# Antibody variants against a putative pterin-4-alpha-carbinolamine dehydratase

The starting design was an antibody Fv modelled against the strands and adjoining loops of a putative bacterial pterin-4-alpha-carbinolamine dehydratase.

Target: MEKLRKEEAQDLIKRLKNWKLQDEQISAQWQFTDFTEAMVFINKVAILAERHGHHPEIFNVYNRVRLTLTTHDAGGLTQKDFDLAMAIDELLS

Starting design: VH: QITLKESGPTLVKPTQTLTLTCTVSGFSLTKYHVNWIRQPPGKALEWLGVITYKGKKRYNAAFMSRLTITKDNSKNQVVLTMNNMDPVDTATYYCARTGIPVSASDSEYWGQGTLVTVSS VL: DIQMTQSPSSLSASVGDRVTITCKASQDIGDFFAWYQQKPGKAPKLLIYDADDLQTGVPDRFSGSGYGTDFTFTISSLQPEDIATYFCQQSSFLIWTFGQGTKLEIK

In silico complex, binder last:
Amino acid sequence: MEKLRKEEAQDLIKRLKNWKLQDEQISAQWQFTDFTEAMVFINKVAILAERHGHHPEIFNVYNRVRLTLTTHDAGGLTQKDFDLAMAIDELLS
Amino acid sequence: QITLKESGPTLVKPTQTLTLTCTVSGFSLTKYHVNWIRQPPGKALEWLGVITYKGKKRYNAAFMSRLTITKDNSKNQVVLTMNNMDPVDTATYYCARTGIPVSASDSEYWGQGTLVTVSS
Amino acid sequence: DIQMTQSPSSLSASVGDRVTITCKASQDIGDFFAWYQQKPGKAPKLLIYDADDLQTGVPDRFSGSGYGTDFTFTISSLQPEDIATYFCQQSSFLIWTFGQGTKLEIK
Repeated sequence: MEKLRKEEAQDLIKRLKNWKLQDEQISAQWQFTDFTEAMVFINKVAILAERHGHHPEIFNVYNRVRLTLTTHDAGGLTQKDFDLAMAIDELLS
Repeated sequence: QITLKESGPTLVKPTQTLTLTCTVSGFSLTKYHVNWIRQPPGKALEWLGVITYKGKKRYNAAFMSRLTITKDNSKNQVVLTMNNMDPVDTATYYCARTGIPVSASDSEYWGQGTLVTVSS
Repeated sequence: DIQMTQSPSSLSASVGDRVTITCKASQDIGDFFAWYQQKPGKAPKLLIYDADDLQTGVPDRFSGSGYGTDFTFTISSLQPEDIATYFCQQSSFLIWTFGQGTKLEIK
């Protein structure tokens, strides 16, 4: 998997409304009603991650979730990061 | 066009119940939270409570004994009910939308507010 | 209850000055934190969300920083149209708490 050029990543991030690009990573966060809703979302993300063969860093405290995507083997962002981010965004559409 | 508009009485007598309606347009109440906030003249903003996209509620502890927030998703309405009004409750009342994604720059919208005066 | 302590309560500065307002949370709120501008007779306007992200359409002379309990709002070069009251706000756990506000005036 080839690392995206800066211009390519900047174009792809524009298609994502909830994600921020910084330091060769993309991240987003959500605030749910309670812990149960946060855990349901996290489990749906886990299913998507297994299907994509690509996994985020997952941070959770109570109703808050932050996801961070990067491709460690590429030393930066790849198309896999953006494909998974788009799929995650669709979970709440 | 995303809009929120507060409506209801502008004058209420002490001890009466205030009912305000927030009518929303351009988005679904099934996908967003709606908050109620007030501001007494010349004073700070006070958060009253929230009704979530799924209909769960959180209230400011200082008001929770006399405050109820409800909604009707099909009518695009969120209703604030506040019992036992007092002159200190005179304020501009706002409703405001927030999203579940907190990283999106366009998730928060406020109504213009409505002034409610509580006096004899 | 999360308390937000905002300072100063009022501030007078000249056009072109750098303005700094601070806000301290009584407990760790991460970056669930925002800055609002309010002009007389108007609803509050969100300027900065997630502690350091500019809302769409907000001039880049406005900035925010902080994480956890200590937050800072800066106007790099004060303009006449920046006369307003500024509020900090935390939003952890779907509960909002506002600071008391800072009234900004031009000398």

Every structure and effect on binding here was computed, not measured. Numbering runs sequentially along each chain.

In CDR-H3, heavy-chain I100 and V102 paired their backbones with target Q31 and Q29, while CDR-H2 met target T33, D34 and E37. The light-chain loops shared the target's Q29 to Q31 strand and reached its K20, Y62, R64 and R66.

Each mutant was built on and compared with the current lead, initially the starting design. Only predicted improvements were carried forward.

## Light-chain I29V

Light-chain I29, in CDR-L1, hydrogen-bonded to target R64 through its backbone. Shortening it to valine was expected to leave the complex unchanged. V29 made no steady contact, suggesting that the bond had contributed little.

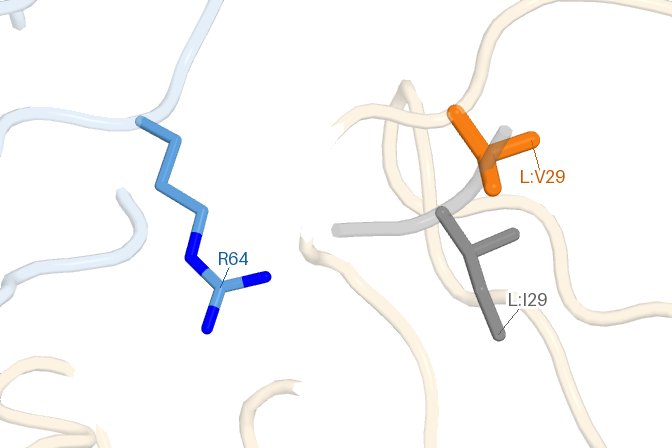
Light-chain I29V beside target R64, with the old side chain gray, the new one orange and the target blue. Here and below, any dashes link polar atoms that lie close in one sampled model; the discussion ignores those that don't recur across predictions.

## Light-chain D31S

Light-chain D31, in CDR-L1, formed a hydrogen bond with target Q29 and a salt bridge with target R66. With serine there, the complex was predicted to be as stable as before. S31 kept the hydrogen bond but lost the bridge, and backbone pairing with target Q31 passed from heavy-chain I100 to V102. Either the charge was dispensable or that rearrangement compensated.

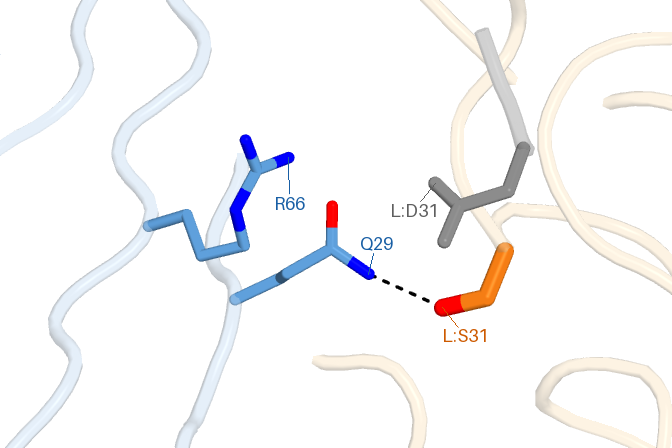
Light-chain D31S with target Q29 and R66.

## Light-chain D53I

Isoleucine replaced light-chain D53, a CDR-L2 residue resting against target K20. The mutant's modelled engagement remained steady. I53 lay against the same lysine, whose long hydrocarbon stem and charged tip may accommodate either kind of neighbour.

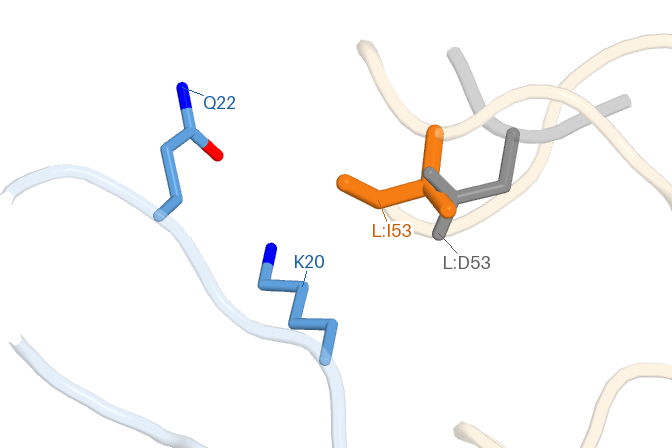
Light-chain D53I with target K20 and Q22.

## Light-chain F93M

In CDR-L3, light-chain F93 leaned on target Y62 and made a backbone hydrogen bond to target Q31. Methionine was expected neither to strengthen nor to weaken the complex. M93 lost the bond but still met the tyrosine, so an aromatic ring appeared unnecessary.

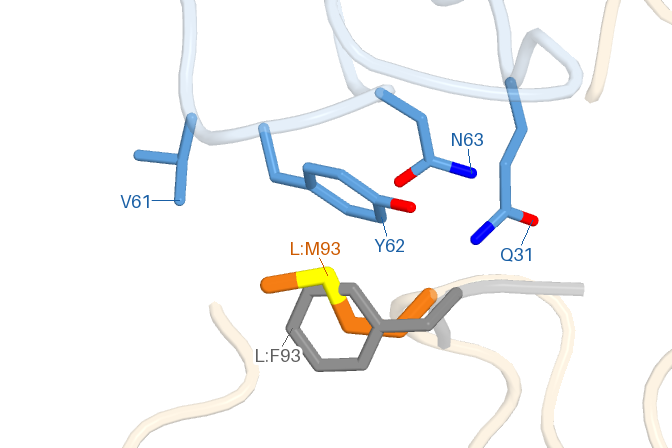
Light-chain F93M with target Q31, V61, Y62 and N63.

## Heavy-chain R58A

Heavy-chain R58, in CDR-H2, hydrogen-bonded to the backbone of target T33. Once the binder acquired alanine there, its computed stability with the target was about the same. A58 had no lasting contact, while the light-chain S91 backbone gained a bond to target R64, possibly offsetting the loss.

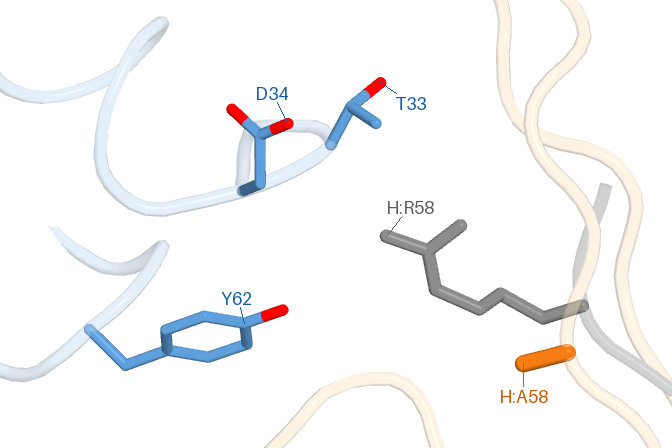
Heavy-chain R58A with target T33, D34 and Y62.

## Light-chain I29M

This change put a flexible methionine at light-chain I29, whose backbone bonded to target R64. Predicted engagement held level. M29 only grazed the arginine, which, like the valine mutant, suggested that the bond was expendable.

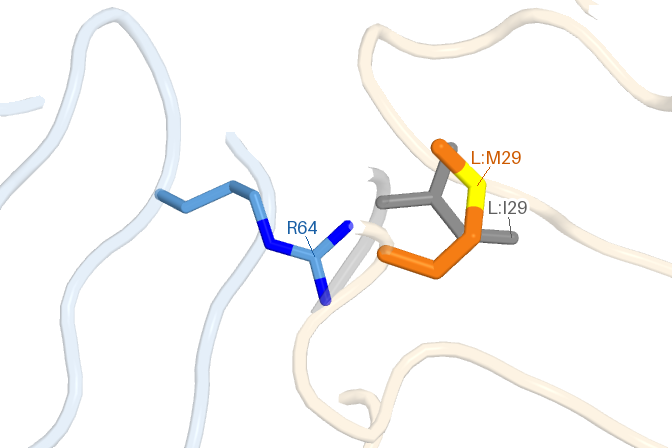
Light-chain I29M with target R64.

## Heavy-chain K31Q

Heavy-chain K31, in CDR-H1, had no consistent contact with the target. Exchanging it for neutral glutamine was expected to leave binding unchanged. The glutamine found no partner either, so the position probably lay outside the working interface.

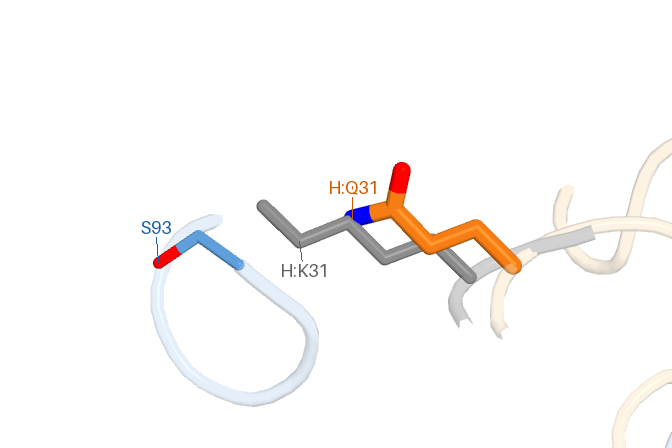
Heavy-chain K31Q with target S93.

## Light-chain S92G

Light-chain S92, in CDR-L3, only brushed target Q31 and R64. With glycine in its place, the complex was predicted to be about equally stable. G92 still skimmed target Q31, and heavy-chain S103 gained contact with target A28. The serine side chain apparently supplied little.

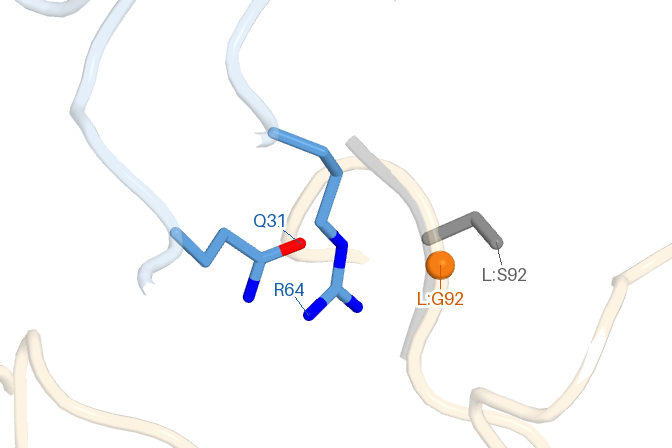
Light-chain S92G with target Q31 and R64.

## Heavy-chain A104Q

Glutamine replaced heavy-chain A104 in CDR-H3, which touched target loop residue N18 and bonded to it through the backbone. Modelled engagement stayed much the same. Q104 lay against target K17 instead, perhaps trading one modest contact for another.

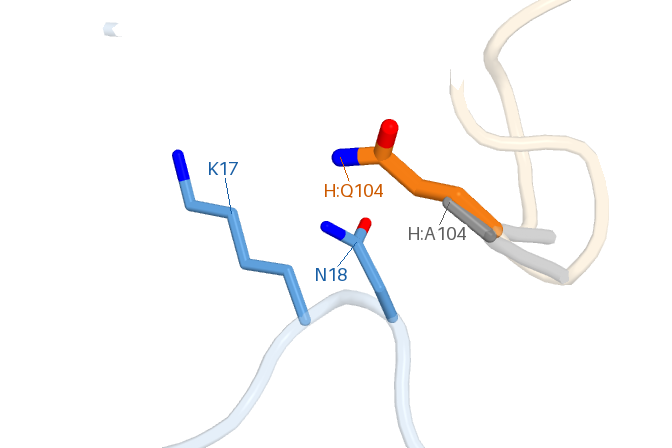
Heavy-chain A104Q with target K17 and N18.

## Heavy-chain V102H

Heavy-chain V102 paired its backbone with target Q29 and nestled against target Q29 and Q31. The bulkier histidine was expected to leave the complex about as strong.

H102 retained only the packing with target Q31, and heavy-chain I100 lost its backbone pairing too. Meanwhile, light-chain D28, D31 and F32 gained contacts with target R64, K20 and W30, respectively. These may have balanced the losses in CDR-H3.

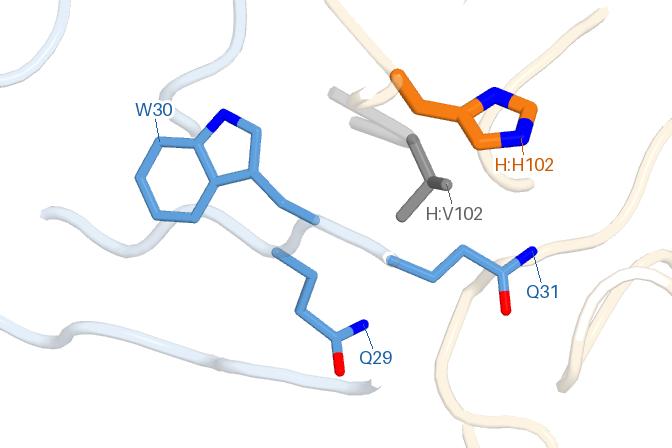
Heavy-chain V102H with target Q29, W30 and Q31.

## Heavy-chain P101A

Heavy-chain P101 sat between the backbone-pairing residues of CDR-H3, against target N18 and W30. With alanine there, the complex was predicted to be more stable, and this mutant became the current lead.

A101 touched only target N18, while light-chain F93 gained contact with target R64. These contacts did not clearly explain the gain. Removing proline's constraint on the backbone may have let the loop settle more comfortably along the strand.

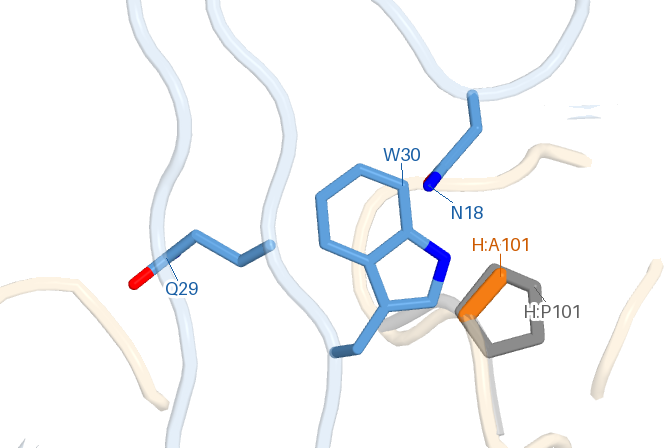
Heavy-chain P101A with target N18, Q29 and W30.

## Light-chain F93G

In the current lead, light-chain F93 rested on target V61 and R64, its backbone bonded to target Q31. The glycine mutant's predicted engagement remained steady. G93 made only glancing contact with target Q31 and N63. Together with the methionine result, this suggested that the side chain carried little of the binding.

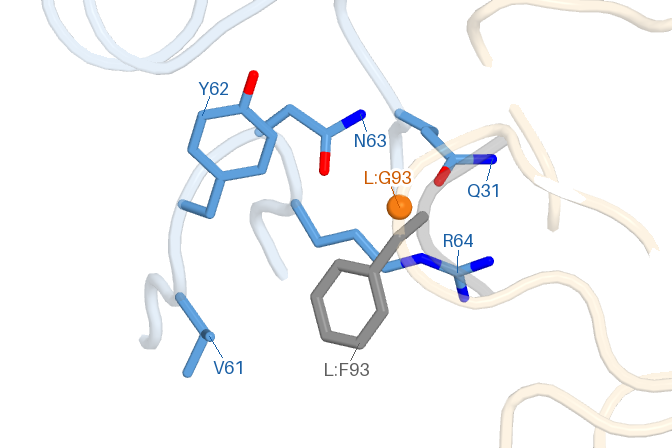
Light-chain F93G with target Q31, V61, Y62, N63 and R64.

## Heavy-chain V102T and A104P

Threonine replaced heavy-chain V102, which lay along target Q29, W30 and Q31, and proline replaced heavy-chain A104, which touched target N18. Together they were expected to leave the complex unchanged.

T102 kept the backbone bond to target Q29 and the packing with target Q31, plausibly because threonine shares valine's branched shape. P104 made no steady contact, and heavy-chain S103 lost a bond to target N18. Neither change was tested alone.

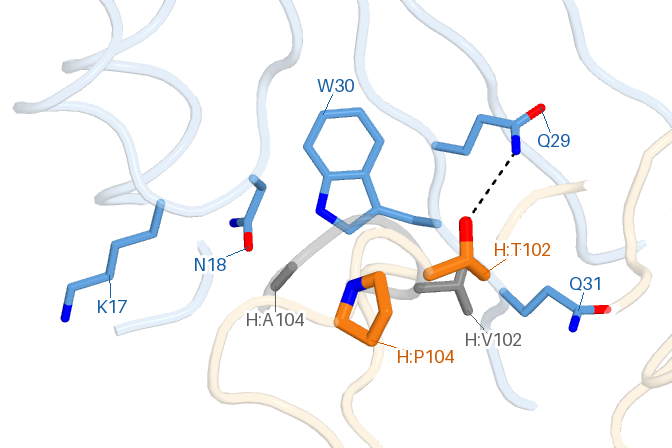
Heavy-chain V102T and A104P with target K17, N18, Q29, W30 and Q31.

## Light-chain L94Y

Light-chain L94, in CDR-L3, sat against target Q31 and bonded to it through the backbone. With tyrosine in its place, the complex was computed to be more stable. The change joined heavy-chain P101A in the current lead.

The binder's pose shifted. Y94 reached target D34, Y62 and N63 and hydrogen-bonded to the backbone of target F35. Light-chain F32 moved from target Q29 onto F59 and V61, and light-chain D50 gained a salt bridge with target R66. A long ring with a polar tip probably suited the space between these target loops, though the repositioning may also have contributed.

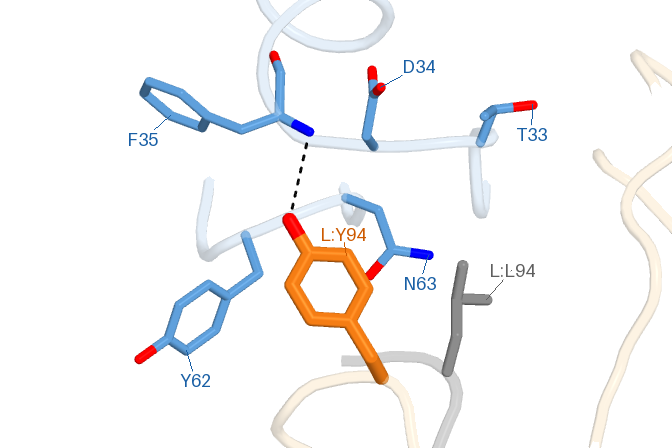
Light-chain L94Y with target T33, D34, F35, Y62 and N63, the old binder overlaid on the new pose.

## Light-chain F32V

Valine replaced light-chain F32, the CDR-L1 ring now lying across target F59, V61 and R64. Predicted engagement faded sharply, and the phenylalanine was retained.

V32 reached only target R64. The salt bridge from light-chain D50 to target R66 disappeared, as did the bond from light-chain S91 to target R64. Valine was probably too short to cover the hydrophobic patch, and a new contact between light-chain F93 and target V61 apparently could not compensate.

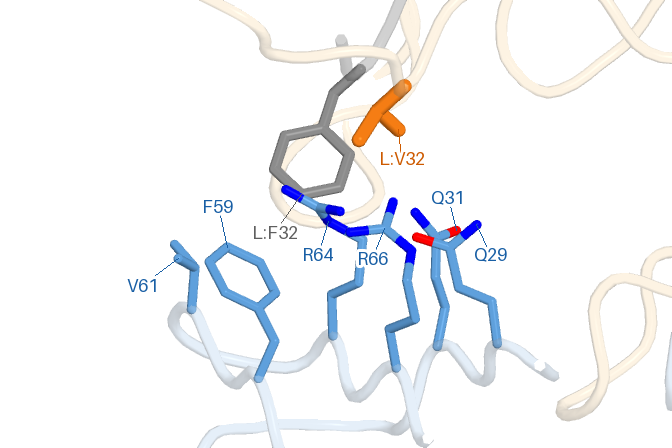
Light-chain F32V with target Q29, Q31, F59, V61, R64 and R66.

## Heavy-chain V102D

Heavy-chain V102 still paired with the backbone of target Q29 and lay against target Q29 and Q31. Aspartate was expected to weaken the complex greatly and was not carried forward.

D102 kept the backbone bond and formed a salt bridge with target R64, but lost the packing. Light-chain F32, D50 and Y94 also lost contacts with target V61, R66 and D34, respectively. Histidine and threonine had been tolerated, albeit before the pose shifted, so negative charge seemed a likelier cause than polarity alone. Stripping water from a carboxylate can cost more than a salt bridge repays.

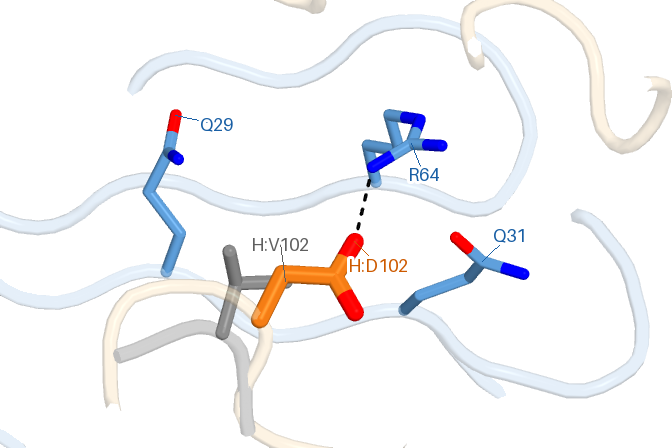
Heavy-chain V102D with target Q29, Q31 and R64.

## Heavy-chain Y53R

Heavy-chain Y53, in CDR-H2, touched and hydrogen-bonded to E37 on a target helix. With arginine there, the complex was predicted to be far less stable, so the current lead stood.

R53 formed a salt bridge with target E37. However, heavy-chain T52 lost its bond to target T33, and light-chain D50 and Y94 lost contact with target R66 and D34, respectively. Accommodating the arginine may have disturbed the fit of both chains.

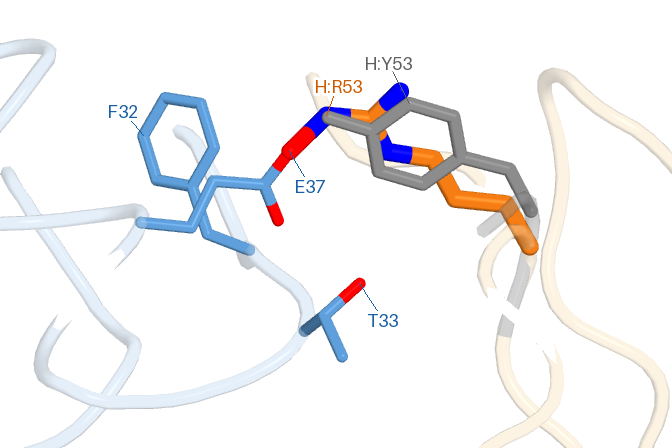
Heavy-chain Y53R with target F32, T33 and E37.

## Heavy-chain T52G and light-chain S92L

Glycine replaced heavy-chain T52, a CDR-H2 residue that touched and hydrogen-bonded to target T33. Leucine replaced light-chain S92, which had no steady contact. Modelled engagement intensified, and both changes entered the current lead.

L92 settled against target V61, while G52 scarcely reached target T33. Heavy-chain Y53 and K54 let go of target E37, but heavy-chain K56 gained packing with target D34 and E37, and heavy-chain H33 with target F32. Leucine may have extended the hydrophobic cover while glycine let CDR-H2 resettle, but neither could be credited separately.

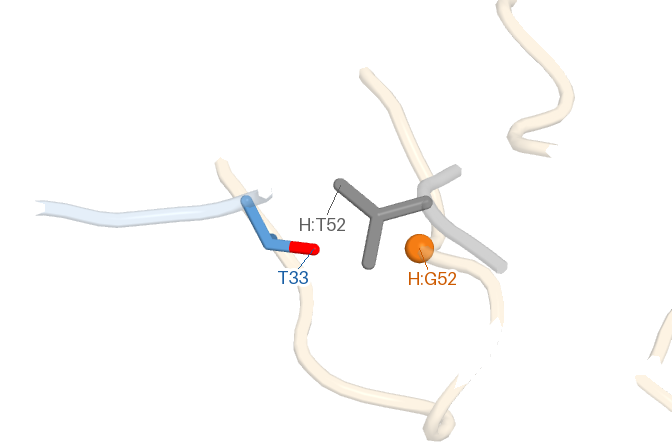
Heavy-chain T52G with target T33.

## The final design

The best design combined heavy-chain T52G and P101A with light-chain S92L and L94Y. It was predicted to bind far better than the start, and its interface was modelled with confidence.

Final design: VH: QITLKESGPTLVKPTQTLTLTCTVSGFSLTKYHVNWIRQPPGKALEWLGVIGYKGKKRYNAAFMSRLTITKDNSKNQVVLTMNNMDPVDTATYYCARTGIAVSASDSEYWGQGTLVTVSS VL: DIQMTQSPSSLSASVGDRVTITCKASQDIGDFFAWYQQKPGKAPKLLIYDADDLQTGVPDRFSGSGYGTDFTFTISSLQPEDIATYFCQQSLFYIWTFGQGTKLEIK

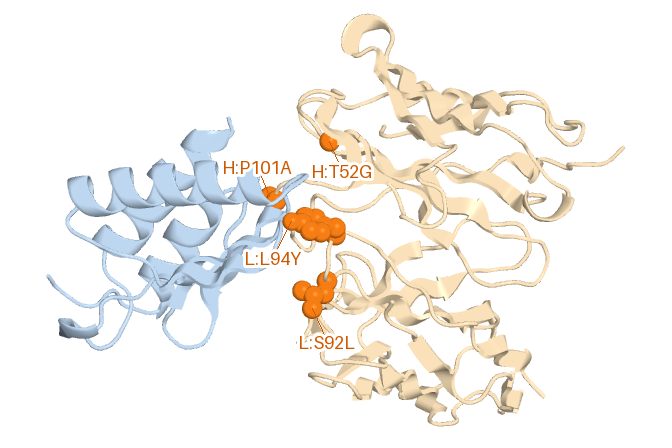
The whole final complex, with the target pale blue, the binder pale orange and side chains differing from the start as orange spheres.

## What this target wants from a binder

The predictions favored a CDR-H3 running along target Q29 to Q31, with backbone pairing from heavy-chain I100 and V102 and alanine rather than proline between them. An uncharged residue suited heavy-chain 102. Heavy-chain K56 held target T33, D34 and E37, although neither it nor heavy-chain I100 was varied.

On the light chain, they favored large aromatic side chains: F32 over target F59, V61 and R64, and Y94 between target D34 and Y62. Leucine at light-chain 92 was favored in combination with glycine at heavy-chain 52. Light-chain 29, 31, 53 and 93 and heavy-chain 31, 58 and 104 tolerated the changes tried in the earlier pose, without benefit.

The predictions argued against shrinking light-chain F32, placing an acid at heavy-chain 102, or putting arginine at heavy-chain 53. Each of these mutants lost the salt bridge between light-chain D50 and target R66, which may have marked a well-seated binder. The charged replacements made salt bridges of their own, yet the predictions strongly preferred the existing fit.